Student: What chemical problem does this site on the DUF3168 domain-containing protein from Bacillales pose?

Tutor: It mixes greasy and charged surfaces. Its strands carry hydrophobic side chains alongside arginine and lysine, while a neighbouring loop is rich in acids and prolines. A binder has to cover the nonpolar parts without stranding charges away from water. All structures and binding outcomes here are computed by a model, not measured.

Student: The target sequence is MTPVMLMMALKEFLVKELADDAATIPAVHLGALPSKTAATRDDPVFPLIIIRPMEGDSDKDESRAQVKLLFGTQSEDDSGFIDVLNLMERVRILLMRQRIIDKKFRIEPDWKWKFLEDQPEPQWICQAVTTWTLPQIRQEVIL

The starting minibinder is SEATRKFQKALRNYQRAMAFLSGRLAEVKGSNGEISEEEKREKIEDIKDMMLIATYAFKMSTLKYQASQ

This is the structural model for those sequences.
């Protein structure tokens, strides 16, 4: 439940914050297939962000989850990789400035990113792995 | 039509991306001894993530085209 709440909160945050740009608004997706409702909009397919859960753990002291962000842009020109790296950097800045989303999900400072050498042009792709501290679920009183 | 041309371009881009990525995937899976098994698994996962983006983009393009008909 809590990792799903993180992913939904993250999507809502990114859609809101990226909508304030003058540039094209990225389509932000949870790692599910596109909805039929989204398919009838005029929104472009690229740029896009896919939010994917990776793994998580919990112990008595903390609960953590890893979330992978996939960034995609499409450009025919030779500098197309710049667009995807700029998209990723804008998201990094937004998250690291905010630190806590939905009043309960704290992003850890680590930001592991990759720009892969085997790009399927004209699509340009990079990824970042983020780590989040979640609200801890306390053990209830034994009855 | 404009919708048909956009969809045909999306199909070509998808086919090109998947052919390229499938070739790289096969090359990584067939490598022997030059990289660790952990590195190999990581590269395979990375290529699959790129395939996911290409697949998602094409499915979105297909749905938008179907809605335009």
């Amino acid at each position: 439940m809590t990792p799903v709440m993180l992913m939904m909160a993250l999507k809502e945050f990114l859609v809101k914050e990226l909508a304030d740009d003058a540039a094209t608004i990225p389509a932000v997706h949870l790692g599910a297939l596109p909805s039929k409702t989204a398919a009838t909009r005029d929104d472009p397919v690229f740029p896009l962000i896919i939010i994917r859960p990776m793994e998580g753990d919990s112990d008595k002291d903390e609960s953590r989850a890893q979330v992978k962000l996939l960034f995609g842009t499409q450009s025919e020109d030779d500098s197309g990789f710049i667009d995807v790296l700029n998209l990723m950097e804008r998201v990094r800045i937004l998250l690291m400035r905010q630190r806590i989303i939905d009043k309960k999900f704290r992003i850890e400072p680590d930001w592991k990113w990759k720009f892969l050498e085997d790009q399927p042009e004209p699509q340009w792709i990079c990824q970042a792995v983020t780590t989040w501290t979640l609200p801890q679920i306390r053990q209830e009183v034994i009855l | 039509s404009e919708a048909t041309r956009k969809f045909q371009k999306a199909l070509r881009n998808y086919q090109r991306a998947m052919a390229f990525l499938s070739g790289r995937l096969a090359e990584v899976k067939g490598s022997n001894g030059e990289i660790s098994e952990e590195e190999k698994r990581e590269k395979i996962e990375d290529i699959k993530d790129m395939m996911l983006i290409a697949t998602y983009a094409f499915k979105m393009s297909t749905l938008k085209y179907q809605a335009s008909q």

How do they meet?

Tutor: The binder's second helix lies across the strands, with I53 against target F46, L48, L70 and I125, and D49 paired with target R52 and K68. Its first helix meets the loop around target D118 and P120. Each candidate is compared with the parent sequence, the best design up to that point.

Student: What does L52→E do, in the second helix?

Tutor: The modelled interface improves. Leucine merely rests against target R52, whereas glutamate forms a salt bridge with it, touches target L33 and hydrogen-bonds to that residue's backbone. A carboxylate plausibly suits this polar spot better than a hydrocarbon. This candidate becomes the parent sequence.

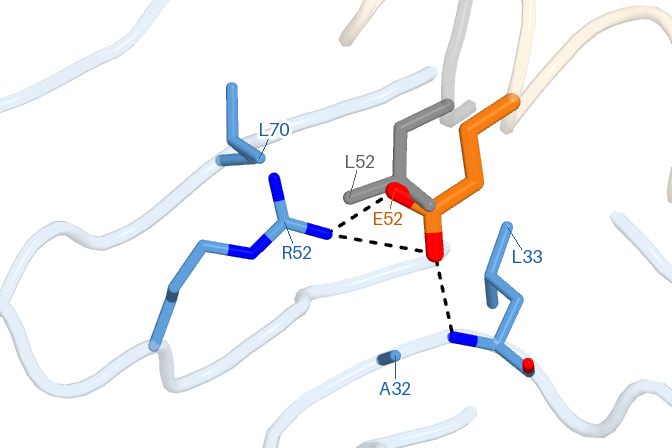
L52→E near target L33 and R52, with the old side chain gray, the new one orange and target residues blue. Throughout, dashed lines are the polar contacts of just the one model drawn; the discussion ignores those that don't recur across predictions.

Student: What about E52→N together with I53→H?

Tutor: That is a large predicted loss, and the parent sequence stays. The model cannot place the binder reliably, so there are no new contacts to read. Asparagine removes the charge facing target R52, and histidine puts a polar ring where isoleucine meets target L33, F46, L48, I50 and I125. Either could be responsible.

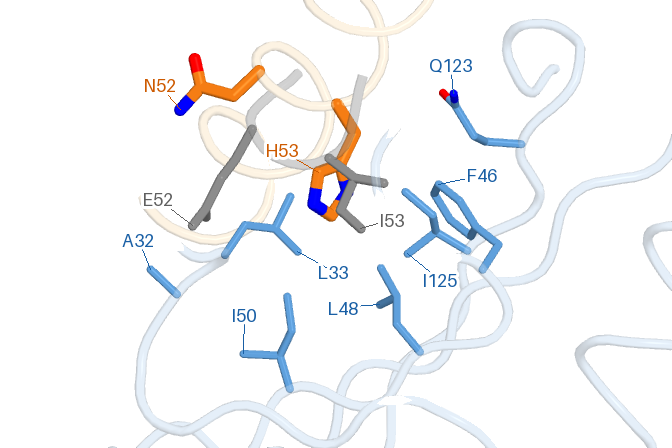
E52→N and I53→H, with target L33, F46, L48, I50 and I125.

Student: And K59→E, farther along that helix?

Tutor: Predicted binding is essentially unchanged. Lysine only grazes target S35, and glutamate lies against target K36 without forming a salt bridge. This peripheral contact seems to add little, and the replacement is not kept.

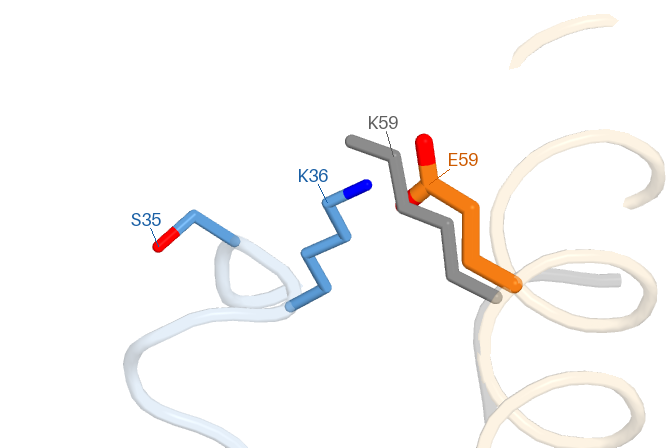
K59→E beside target S35 and K36.

Student: How does D49→M fare?

Tutor: It ranks worse and is dropped. Methionine keeps the contact with target L70 and adds L116, but gives up aspartate's salt bridges to target R52 and K68. Binder E45 also loses target K68, and binder E52 loses target L33. The added nonpolar contact apparently cannot repay the disruption of this charged network.

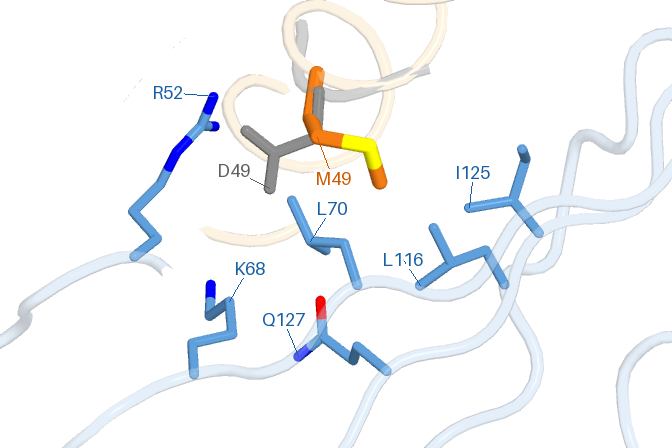
D49→M among target R52, K68, L70 and L116.

Student: Suppose we combine E45→G and E52→D.

Tutor: Predicted binding is much weaker, so neither is kept. Glycine loses the salt bridge from binder E45 to target K68, and it generally destabilizes helices. Aspartate still pairs with target R52 but, being a carbon shorter than glutamate, no longer reaches target L33 or its backbone. The two effects cannot be separated here.

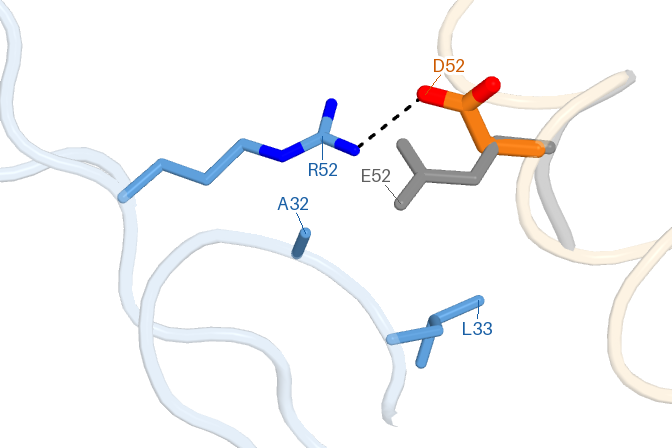
E52→D near target A32, L33 and R52.

Student: What happens with E52→W?

Tutor: It is predicted to weaken binding, and glutamate stays. Tryptophan settles against target G31, A32 and I50, but the salt bridge to target R52 and the hydrogen bond to the L33 backbone disappear. Those polar interactions seem to be worth more than the surface a big ring covers.

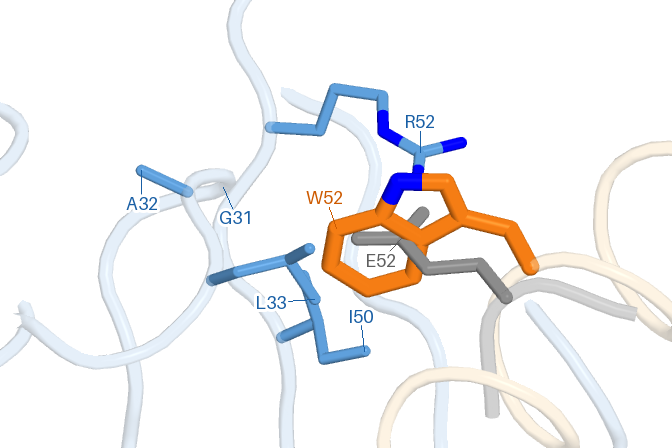
E52→W with target G31, A32, L33, I50 and R52.

Student: Does R5→E, early in the first helix, change anything?

Tutor: The candidate ranks about level with the parent sequence, which is retained. Neither side chain makes lasting contact with the target, so the charge reversal probably goes unnoticed at the interface.

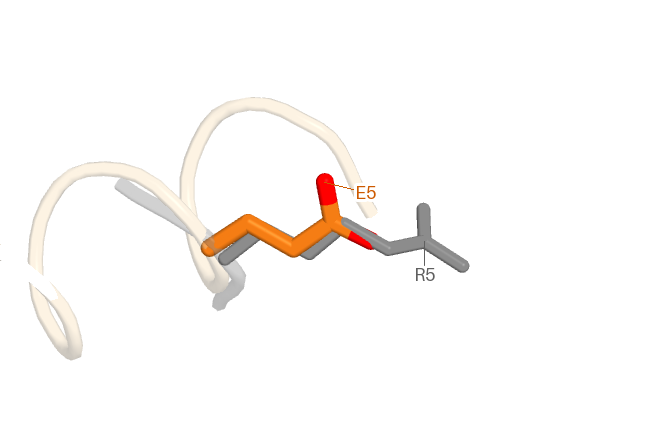
R5→E, with no target residue close enough to be drawn.

Student: What about K64→M, near the end of the second helix?

Tutor: This gives a predicted gain and becomes the parent sequence. Lysine hydrogen-bonds to the backbone of target D43, while methionine simply lies against that residue. In the first helix, binder Y14 picks up target F46 and P122, and binder F20 regains target P120. A slightly different seating may help, but the local contacts don't explain the gain.

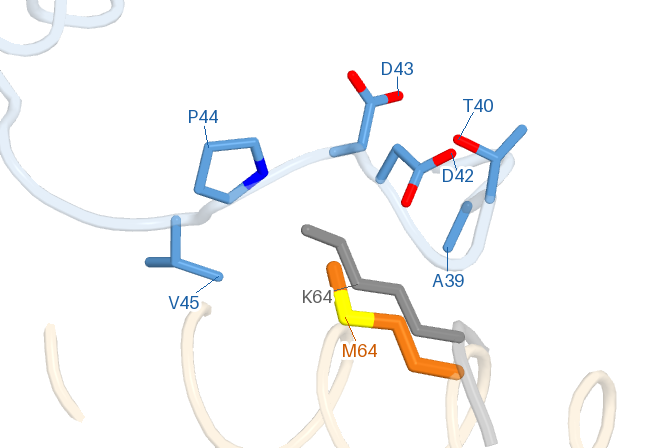
K64→M beside target D43, P44 and V45.

Student: And N13→H with M50→A, one in each helix?

Tutor: Predicted binding is stronger, and both are carried into the parent sequence. Histidine keeps asparagine's hydrogen bond to target E76 and its contact with P122. Alanine gives up methionine's contacts with target L116, Q119 and Q123, and touches P120. Meanwhile binder R24 gains a salt bridge to target E117, and binder L21 meets target D118, though binder Y14 loses contacts. The acidic loop may settle more favorably against the helices, but neither replacement can be credited alone.

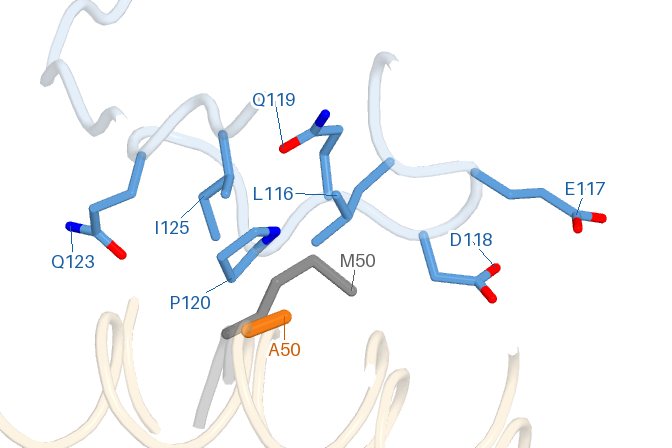
M50→A beside target L116, Q119, P120 and Q123.

Student: What does E52→G do?

Tutor: The modelled interface deteriorates sharply, so it is discarded. Glycine hardly reaches target L33, and both the backbone hydrogen bond and the salt bridge to target R52 are gone. It may also loosen the helix. As a lone replacement, it is good evidence that the glutamate side chain matters.

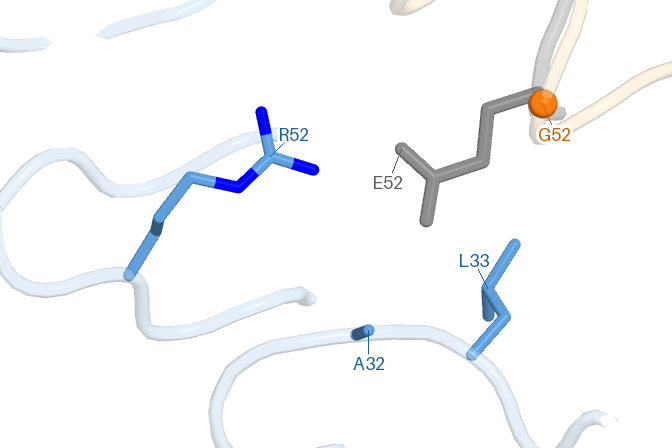
E52→G near target L33 and R52.

Student: How about R24→M, in the first helix?

Tutor: A large predicted loss follows, and arginine stays. Methionine still lies against target D118 but cannot form arginine's salt bridges with E117 and D118. Since a long side chain remains, the missing positive charge is the likely cause.

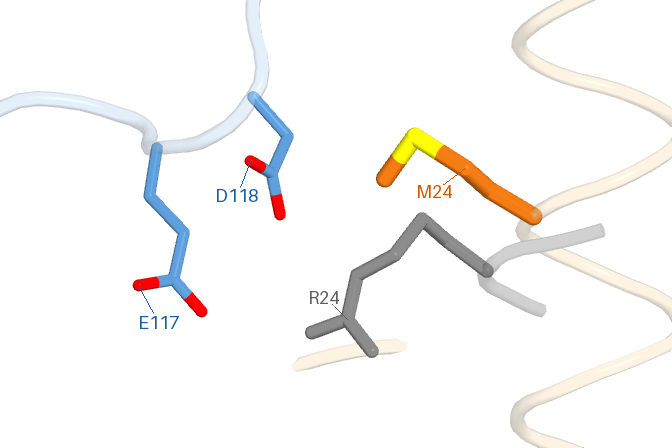
R24→M facing target E117 and D118.

Student: What comes of A17→S?

Tutor: There is no clear predicted change, and the parent sequence stands. Serine keeps alanine's contact with target P120 and adds a hydrogen bond to the backbone of target E121. That bond may only repay the cost of taking the hydroxyl out of water.

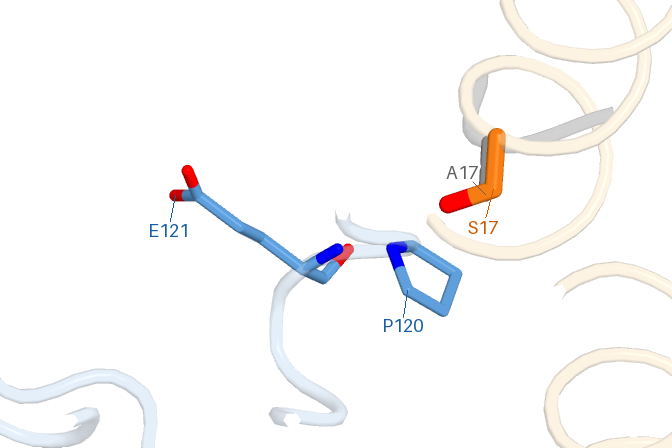
A17→S against target P120 and E121.

Student: And I53→L, in the middle of the interface?

Tutor: It ranks much like the parent sequence and is not adopted. Both isomers touch target F46 and Q123, with leucine trading target L33, I50 and I125 for L48 and G72. The patch seems to accept either shape of a medium-sized hydrophobic side chain.

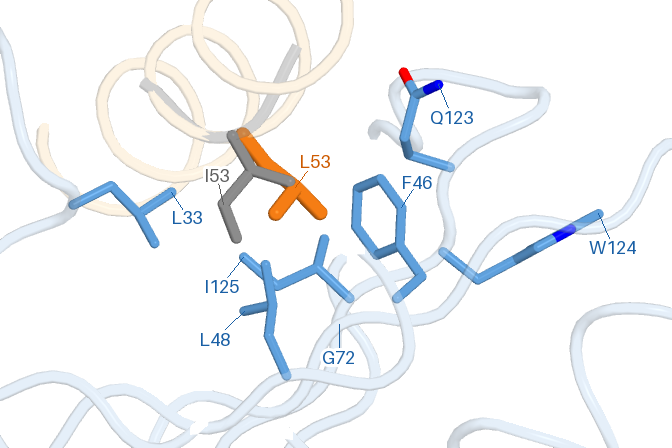
I53→L among target L33, F46, L48, G72, Q123 and I125.

Student: What about Y56→R, one turn along?

Tutor: That candidate ranks far worse and is dropped. Tyrosine covers target L33, P34, V45 and L48, whereas arginine turns toward target H29 and I50. Binder I53 also loses target I50. A flexible, charged chain is probably a poor substitute for a broad ring on this nonpolar surface.

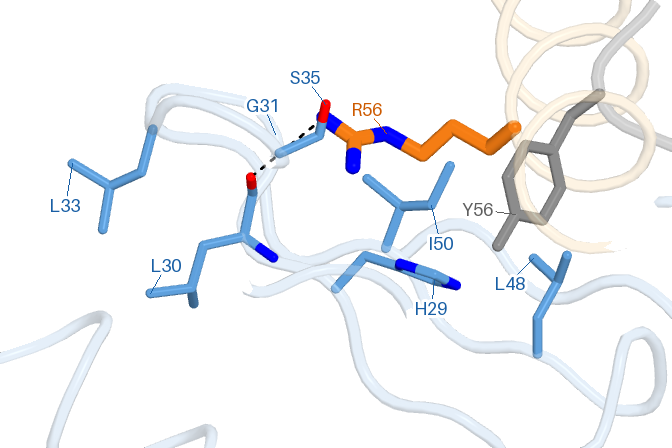
Y56→R with target H29, L33, L48 and I50.

Student: How do H13→R and K59→E behave together?

Tutor: Predicted binding holds about steady, so the parent sequence stays. Arginine turns the hydrogen bond with target E76 into a salt bridge and keeps P122. Glutamate brushes target K36 where lysine brushes S35. An exposed salt bridge may be worth little, or the two effects may cancel.

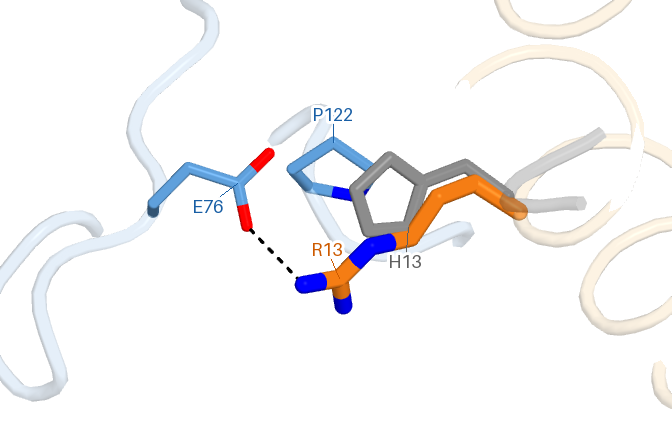
H13→R beside target E76 and P122.

Student: What about R24→I with A57→L?

Tutor: The pair is predicted to weaken binding greatly, and neither is kept. The model finds no dependable placement for the binder. Isoleucine removes the charge facing target E117 and D118, and leucine may crowd the space alanine occupies against target F46 and Q123. Losing R24 is already costly with methionine, so leucine's share is unknown.

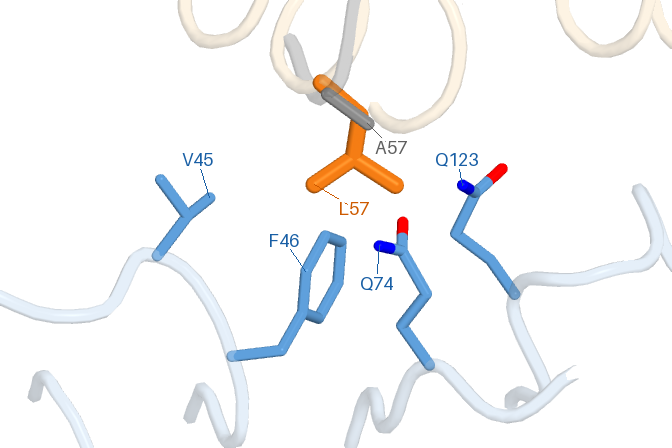
A57→L laid onto the parent sequence's pose, near target F46 and Q123.

Student: And K59→E alone, on the present parent sequence?

Tutor: This time it ranks worse, and lysine stays. The local exchange is familiar, from grazing target S35 to resting against K36. Elsewhere, binder I53 and A57 lose target Q123 and binder Y56 loses target L48, while binder Y14 gains contacts. The same replacement is neutral on an earlier parent sequence, so the loss may reflect a shift in seating, which the contacts at position 59 don't explain.

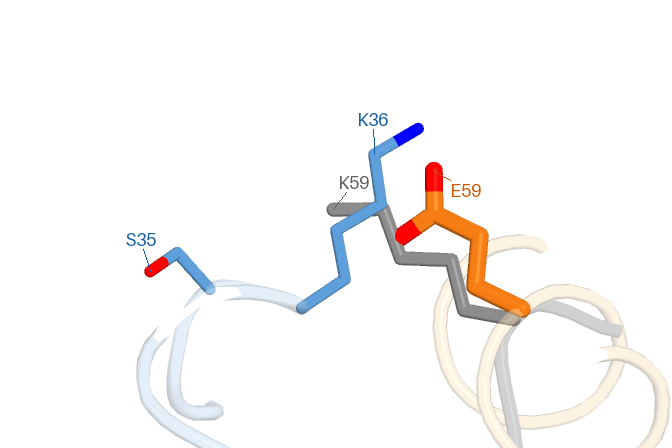
K59→E near target S35 and K36.

Student: What does A50→Q do?

Tutor: The modelled interface is neither better nor worse, and alanine is retained. Glutamine leaves target P120, reaches L116 and I125, and hydrogen-bonds to the backbone of target E117. However, binder L21 and R24 no longer lie as closely against target D118, so gains and losses may balance. Position 50 evidently need not be small.

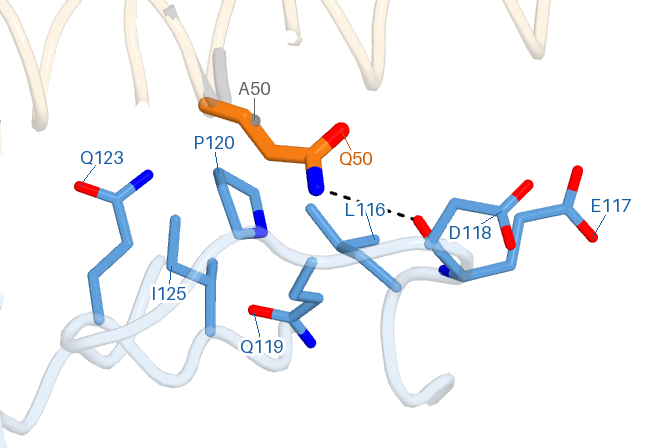
A50→Q among target L116, E117, D118, P120 and I125.

Student: Which design comes out best overall?

Tutor: The one carrying N13→H, M50→A, L52→E and K64→M. Its predicted binding is far stronger than the starting design's, and its interface is modelled with confidence. Its sequence is SEATRKFQKALRHYQRAMAFLSGRLAEVKGSNGEISEEEKREKIEDIKDAMEIATYAFKMSTLMYQASQ

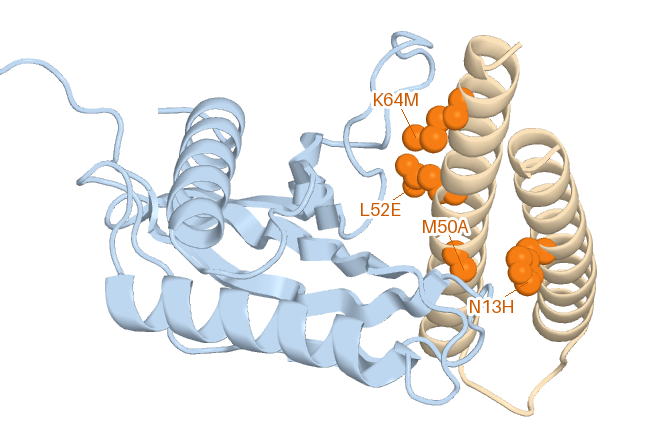
The whole final complex, with the target pale blue, the binder pale orange and side chains that differ from the start as orange spheres.

Student: So what does this target want from a binder?

Tutor: The predictions favor a hydrophobic centre with matched charges on either side. In the centre, binder position 53 suits isoleucine or leucine against target F46 and its neighbours, and position 56 favors tyrosine over arginine for covering target L33, P34, V45 and L48.

Facing the basic strands, they favor acids. Binder D49 pairs with target R52 and K68, and binder E52 is long enough to engage both target R52 and the L33 backbone. Binder E45 and D46 extend the pattern to target K68 and K114, though neither is tested alone. Facing the acidic loop, they favor a positive side chain, with binder R24 bridging target E117 and D118.

There is more freedom at binder positions 5, 17 and 50. Methionine is preferred to lysine at 64 for unclear reasons, and glutamate at 59 brings no benefit. What the predictions disfavor is trading the charges at 24, 49 or 52 for nonpolar side chains, removing the side chain at 52, or putting arginine in place of the ring at 56.